# Side-chain replacements in an antibody against a heavy-metal-associated domain

The target was a heavy-metal-associated domain-containing protein from *Nafulsella turpanensis*, and the starting design was an antibody Fv.

Target sequence: MEQNVKTRKFKTDINCDSCVRNVMPYLNSVSSVTSWNVDTTDKGKILTVHGTFKDEEVEQAVKDAGFIIRG

Starting design: VH: QVQLQESGPGLVKPSETLSLTCAVSGYSISSFQLLGWIRQPPGKGLEWIGSIYQRRITFYNPSLKSRVTISVDTSKNQFSLKLSSVTAADTAVYYCAGQTLSGMIFDNWGQGTLVTVSS VL: QSVLTQPPSVSAAPGQKVTISCSGSSSNIGKFGASWYQQLPGTAPKLLIYDNNKRPSGIPDRFSGSKSGTSATLGITGLQTGDEADYYCGTLDDNSDYVFGGGTKLEIK

Predicted structure:
């Protein structure tokens, strides 16, 4: 199956180092994600994700970690 | 192509600080998702010491947390371990390791270096 | 404070198959992907399996992994003398700490 490598930005409430610590095991378990980051110095609260993931995989991982995510 | 190599003193006196550096070649250290240190006492199993994400967000084994510092020097493409107040129980082979691809913790390891804590 | 429990040793003859278990909890294996590492004598660990059942490039398909509930299993078929090694499971826990199992020595007899 052909899958496009993509970069997606998600609005979340992940906005601090403690938040990143808590979400890390959930996002690092999504094998279709190549990399992800949150700039905790940026007021935008944007989760940037690279990979071949379906958006639902990332959204579910963030929700499972106890955070809010909006497409 | 990606290579990690530990370096530092092989002998450390009790109560002193164990200090190791991991040099990364063939890959930018900023591209690792996690960088970590793992140790293995002679004849024993693997023990995770700690990890660092985005050069500043650290995760430390609770049993070692008060004595551990992990930091990254991106200009040298290296990261380091400091373990303070060592005892003979800290004698081990120390490995640096990293995660380059999501889901693959840890997909890259150094060769390991033996550190002996002895007077 | 997570603990992953593995049998201390297993043994089998060349050509046979073996499984190695890793028992965890709902706070680790039950939530997150399990990994398996091979440590050949005198060498660094090498990732064999990630995300429960996936193989990194270059790992032959006679190495397999699975998870059921809070337990992970490594399977090795077509055993070769070169497979004699220590095998560790590992995973993240919900405190974001990494944890290794105690290790299993595979002897080929």

Antibody residues carry H: or L: for the heavy or light chain and are numbered sequentially along each chain; unprefixed residues belong to the target. All structures and outcomes here were predicted by computer, and none was measured.

The Fv sat across a target helix and the neighboring strand. CDR-H2 covered D17, V20 and R21 at one end of the helix and reached W36 on the strand. CDR-L1 and CDR-L3 lay around P25, while CDR-L2 met loop residue S31. CDR-H3 touched N28, V33 and T34, with CDR-H1 alongside at M24 and S35. Each candidate was made from the working design, the best so far, and compared with it.

## L:K31A + L:F32M

In CDR-L1, L:K31 grazed Y26, and L:F32 packed against P25 and Y26. With alanine and methionine in their places, the candidate was expected to be a much weaker binder. No reliable pose emerged. A flexible methionine may substitute poorly for a flat ring, although either replacement could have been responsible.

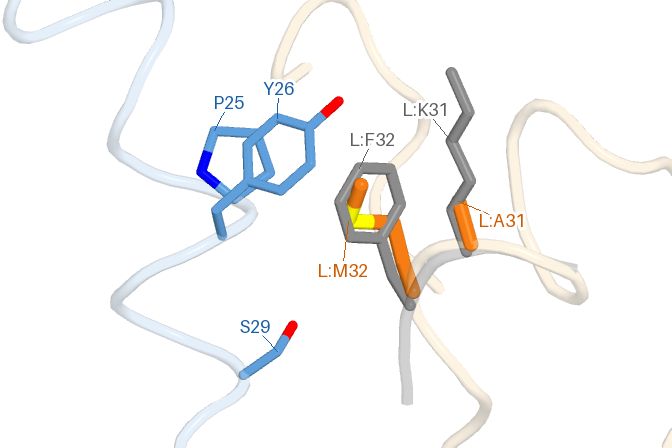
L:K31A + L:F32M, laid onto the earlier design's pose near P25, Y26 and S29, with old side chains gray, new ones orange and target residues blue. Each close-up shows one of several predicted models, with close polar atoms joined by dashes; the text follows the consensus of the predictions, so the two can differ.

## H:F59Y

H:F59 in CDR-H2 rested on R21 and M24. Adding a hydroxyl was expected to leave affinity about the same, and the replacement was not kept. Tyrosine preserved the packing and hydrogen-bonded to the R21 backbone. That bond may only have repaid the cost of displacing water.

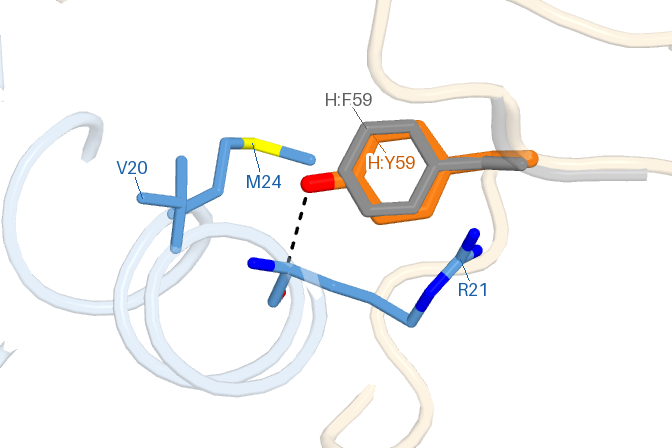
H:F59Y beside V20, R21 and M24.

## L:F32Y

The same hydroxyl was added to L:F32, the ring against P25 and Y26. This was expected to reduce affinity sharply, and the complex could not be modelled with confidence. The site may lack room or a partner for a polar group at the ring's tip.

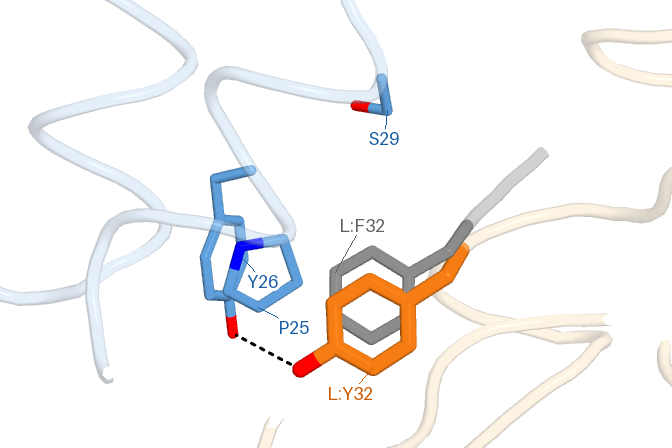
L:F32Y with P25, Y26 and S29.

## L:D94S

L:D94 in CDR-L3 only brushed Y26. Predicted affinity was essentially unchanged with serine, so aspartate stayed. Serine made no lasting contact, suggesting that this position contributed little.

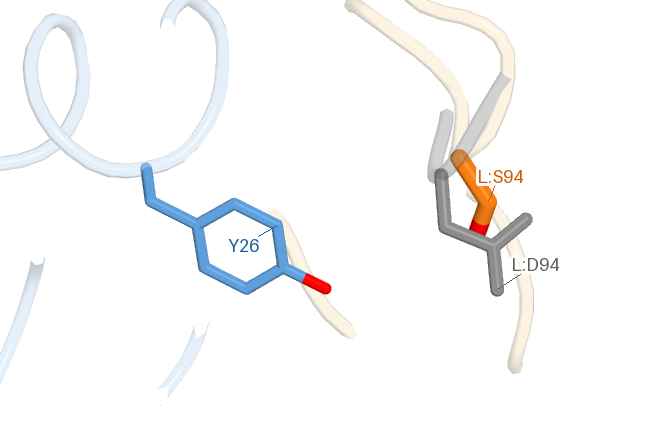
L:D94S near Y26.

## H:R56Q

H:R56 in CDR-H2 formed a salt bridge with D17 and a hydrogen bond to T40. The glutamine candidate was expected to be a weaker binder. The shorter, neutral side chain held neither partner. H:Y53 gained a hydrogen bond to W36 and L:K54 lost its packing on S31, but the missing charge pair was the likeliest cause.

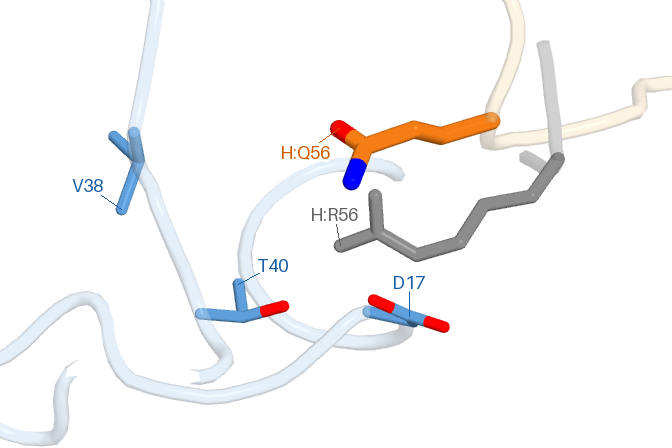
H:R56Q with D17, V38 and T40.

## H:Q54I + H:I105N

H:Q54 in CDR-H2 lay at the fringe of N37 and V38, and H:I105 in CDR-H3 lightly touched N28. Making the first nonpolar and the second polar was expected to reduce affinity greatly. With no dependable pose, the contacts offered no explanation.

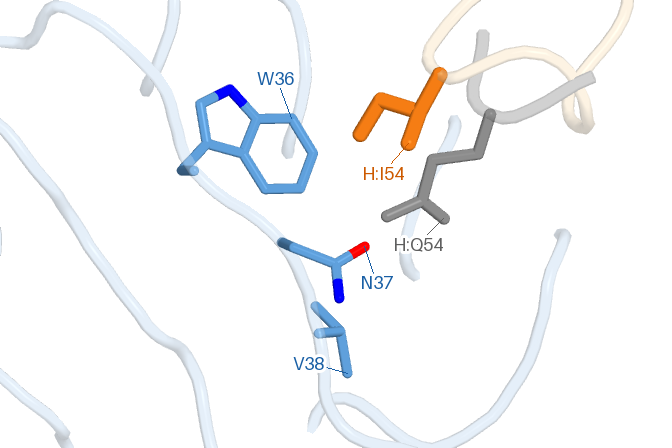
H:Q54I near W36, N37 and V38.

## H:F59Y + L:D51T

Tyrosine again replaced H:F59 over R21 and M24, now with threonine for L:D51, a CDR-L2 residue that packed on and hydrogen-bonded to S31. The pair was expected to enhance affinity, and both entered the working design.

H:Y59 again bonded to the R21 backbone. L:T51 still packed on S31, though both it and L:K54 now lacked a hydrogen bond there. Since H:F59Y alone had been neutral, the gain probably came from L:D51T or the combination. An uncharged side chain may be easier to bury against this loop.

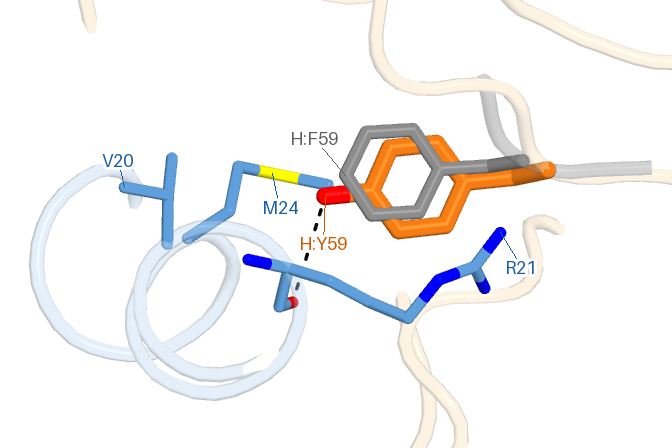
H:F59Y with V20, R21 and M24.

## L:F32L

Leucine took the place of the L:F32 ring on P25 and Y26. A weaker binder was expected. Leucine reached both residues, and heavy-chain hydrogen bonds rearranged around V33 and T34. Taken with the tyrosine and methionine candidates, this suggested that the patch needed phenylalanine's particular shape as well as its hydrophobicity.

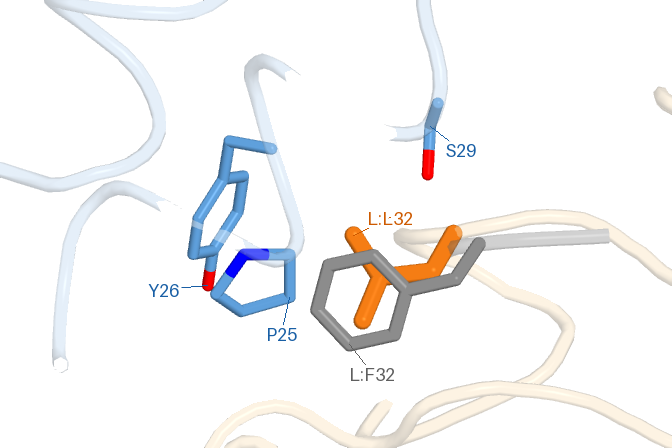
L:F32L against P25, Y26 and S29.

## H:Q33F

H:Q33 in CDR-H1 packed on S35 in the strand. With phenylalanine there, the candidate was expected to be a stronger binder, and it became the working design.

The ring contacted N28, S35 and W36, plausibly filling space between helix and strand. H:S102 traded packing on V33 for hydrogen bonds to N28 and the V33 backbone. These gains apparently outweighed the loss of bonds from H:Q54 and H:Y59 to the target backbone.

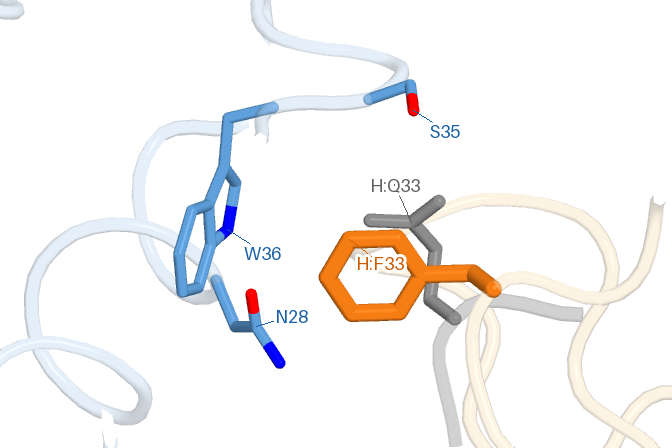
H:Q33F among N28, S35 and W36.

## L:G33P

L:G33 in CDR-L1 had no stable target contact. Proline at this position was expected to reduce affinity. It packed on S29, and H:F33 reached M24, but H:R56 lost its bond to T40. Proline's restricted backbone may have strained the loop next to L:F32.

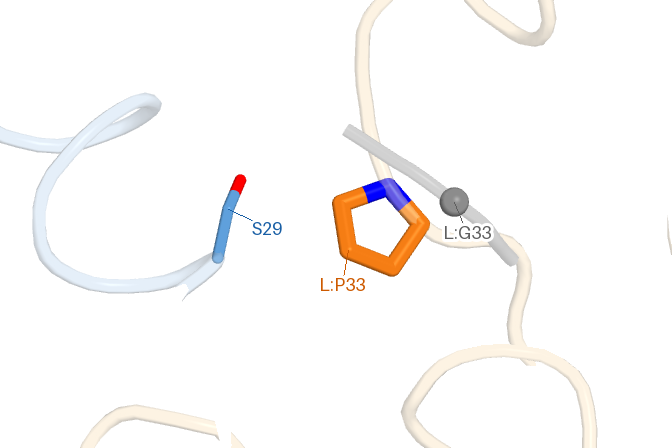
L:G33P beside S29.

## H:L34M + H:I57H

H:L34 in CDR-H1 by now made only slight contact with M24, whereas H:I57 in CDR-H2 packed across D17, V20 and R21. Methionine and histidine together were expected to give a far weaker binder. No trustworthy pose was found. A polar ring might fit poorly over V20, but the two effects could not be separated.

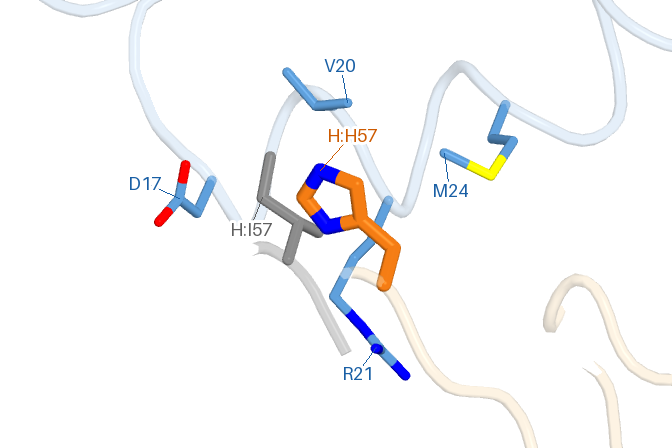
H:I57H with D17, V20, R21 and M24.

## H:Q54L + H:I57Y

Leucine replaced H:Q54 at the edge of N37 and V38, and tyrosine replaced H:I57 on D17, V20 and R21. A steep drop in affinity was expected, again without a reliable pose. Both rings tried at H:57 and both aliphatic residues tried at H:54 had now appeared in poor candidates. Crowding or lost polarity might explain this, but none was tested alone.

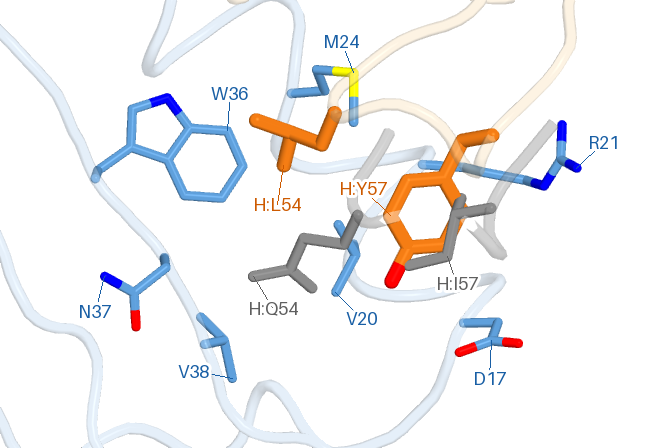
H:Q54L + H:I57Y near D17, V20, R21, M24 and W36 to V38.

## H:S102T + L:D93T

H:S102 in CDR-H3 hydrogen-bonded to the V33 and T34 backbone, and its own backbone bonded to N28 and T34. L:D93 in CDR-L3 skimmed P25. Threonine at both sites was expected to reduce affinity.

H:T102 packed on N28, T34 and S35 but lost the N28 bond and the side-chain bond to T34, while L:T93 remained marginal. Branching near the backbone may have hindered hydrogen bonding at H:102, though the light-chain replacement could also have mattered.

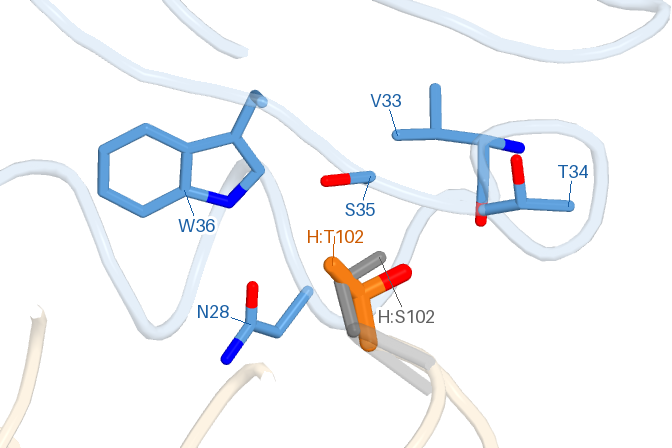
H:S102T with N28 and V33 to W36.

## H:S102N

Asparagine alone replaced H:S102, which bonded to N28, V33 and T34. This candidate was expected to be a stronger binder and was carried forward.

H:N102 hydrogen-bonded to the backbone of L27, V30 and V33 and to W36. It kept the backbone pairing with T34 and packed on N28, V33 and T34. H:Q99 and H:G103 gained bonds to N28, and H:R56 packed on D17, while H:F33, H:Y53 and H:L101 each lost a contact. The longer amide, both donor and acceptor, probably reached polar groups that a short hydroxyl could not.

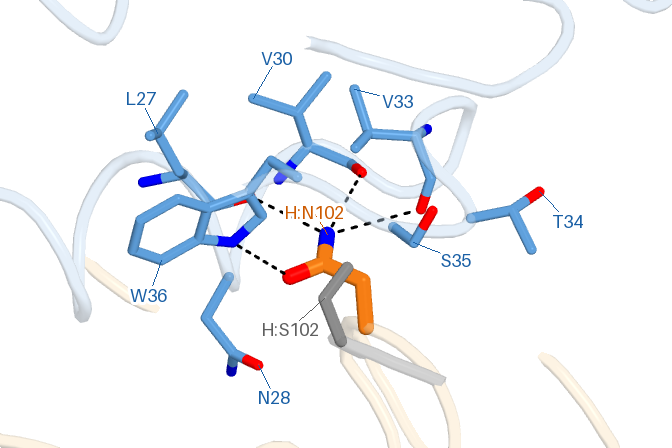
H:S102N among L27, N28, V30 and V33 to W36.

## H:I105V + L:S96T

H:I105 now packed on N28, and L:S96 in CDR-L3 bonded to the R21 backbone and touched P25. Shortening the first and branching the second was expected to reduce affinity severely.

Valine scarcely reached N28, and threonine packed on R21 and P25 without the hydrogen bond. Three other links vanished: the L:D97 salt bridge to R21, the L:N95 backbone bond to R21 and the L:F32 backbone bond to S29. One or both replacements may have shifted the light chain's seating.

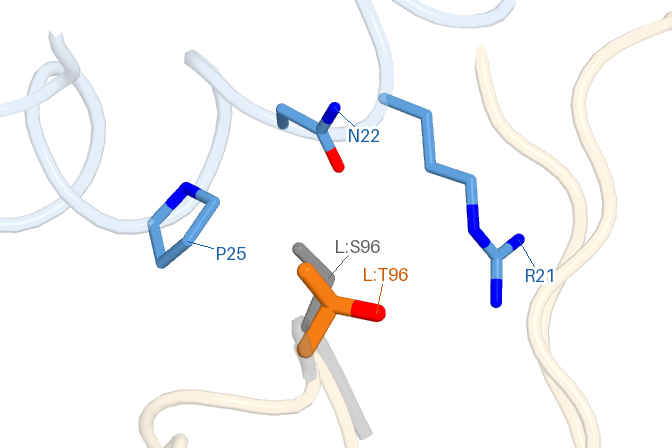
L:S96T beside R21, N22 and P25.

## H:F33D + L:T51G

H:F33 rested on S35, and L:T51 on S31. With aspartate and glycine, the candidate was expected to be a weaker binder. Neither new residue held a contact, and the same three light-chain links to R21 and S29 disappeared. Lost packing was a plausible cause, though each site's share was unknown.

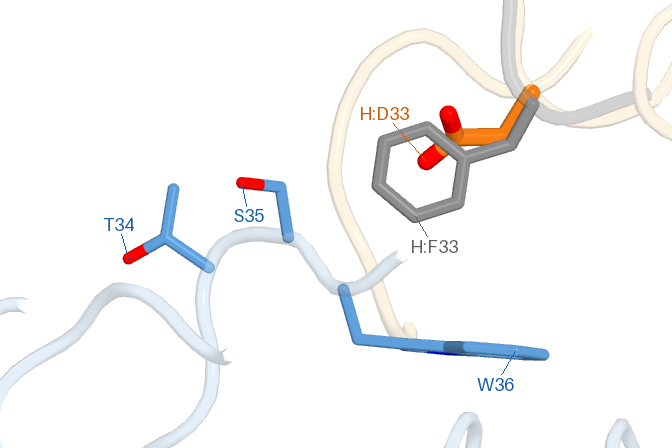
H:F33D near T34, S35 and W36.

## H:G103Y + L:L92A

The backbone of H:G103 in CDR-H3 bonded to N28, and L:L92 in CDR-L3 packed on M24, P25 and N28. Enlarging one and trimming the other was expected to produce a much weaker binder.

Tyrosine lay on S31, V33 and T34 without the N28 bond, and alanine only grazed P25. H:L34 and H:Y53 gained contacts, but H:Q99 lost its bond to N28, H:N102 its bond to V30, and H:R56 its packing on D17. Crowding in CDR-H3, a gap over the helix, or both could have been responsible.

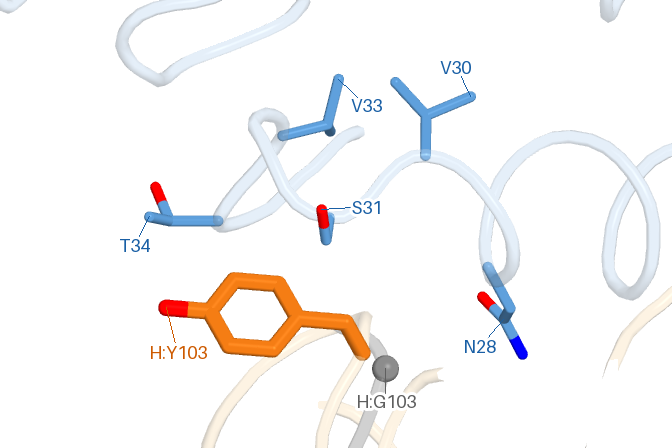
H:G103Y with N28, V30, S31, V33 and T34.

## The final design

The best design carried H:Q33F + H:F59Y + H:S102N + L:D51T. It had a confidently modelled interface and was expected to be a much stronger binder than the starting Fv.

Final design: VH: QVQLQESGPGLVKPSETLSLTCAVSGYSISSFFLLGWIRQPPGKGLEWIGSIYQRRITYYNPSLKSRVTISVDTSKNQFSLKLSSVTAADTAVYYCAGQTLNGMIFDNWGQGTLVTVSS VL: QSVLTQPPSVSAAPGQKVTISCSGSSSNIGKFGASWYQQLPGTAPKLLIYTNNKRPSGIPDRFSGSKSGTSATLGITGLQTGDEADYYCGTLDDNSDYVFGGGTKLEIK

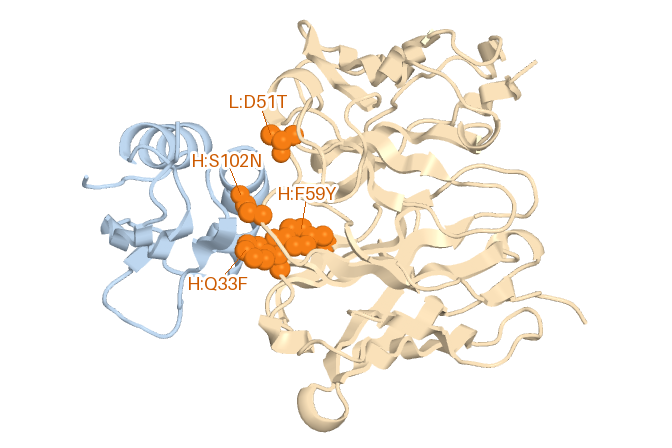
The final complex, with the target pale blue, the binder pale orange and side chains that differ from the start as orange spheres.

## What the target wants

Along the helix, the predictions favored a positive charge at H:56 facing D17, phenylalanine at L:32 on P25 and Y26, and either phenylalanine or tyrosine at H:59 over R21 and M24. Toward the loop and strand, they favored asparagine at H:102 to bond with the target backbone, phenylalanine at H:33 against S35 and, less directly, threonine at L:51 beside S31.

H:I57 on V20, H:G103 and H:I105 at N28, L:L92 over M24 and P25, and L:S96 at R21 also appeared worth keeping, though they were only replaced in pairs. H:Y53, H:Q99 and L:D97 supplied further contacts but were never varied.

The predictions argued against neutralizing H:R56, putting proline at L:33, or replacing L:F32 even with similar residues. Extra contacts helped only in some candidates, so the safer choices preserved the surrounding bonds to D17, R21 and N28.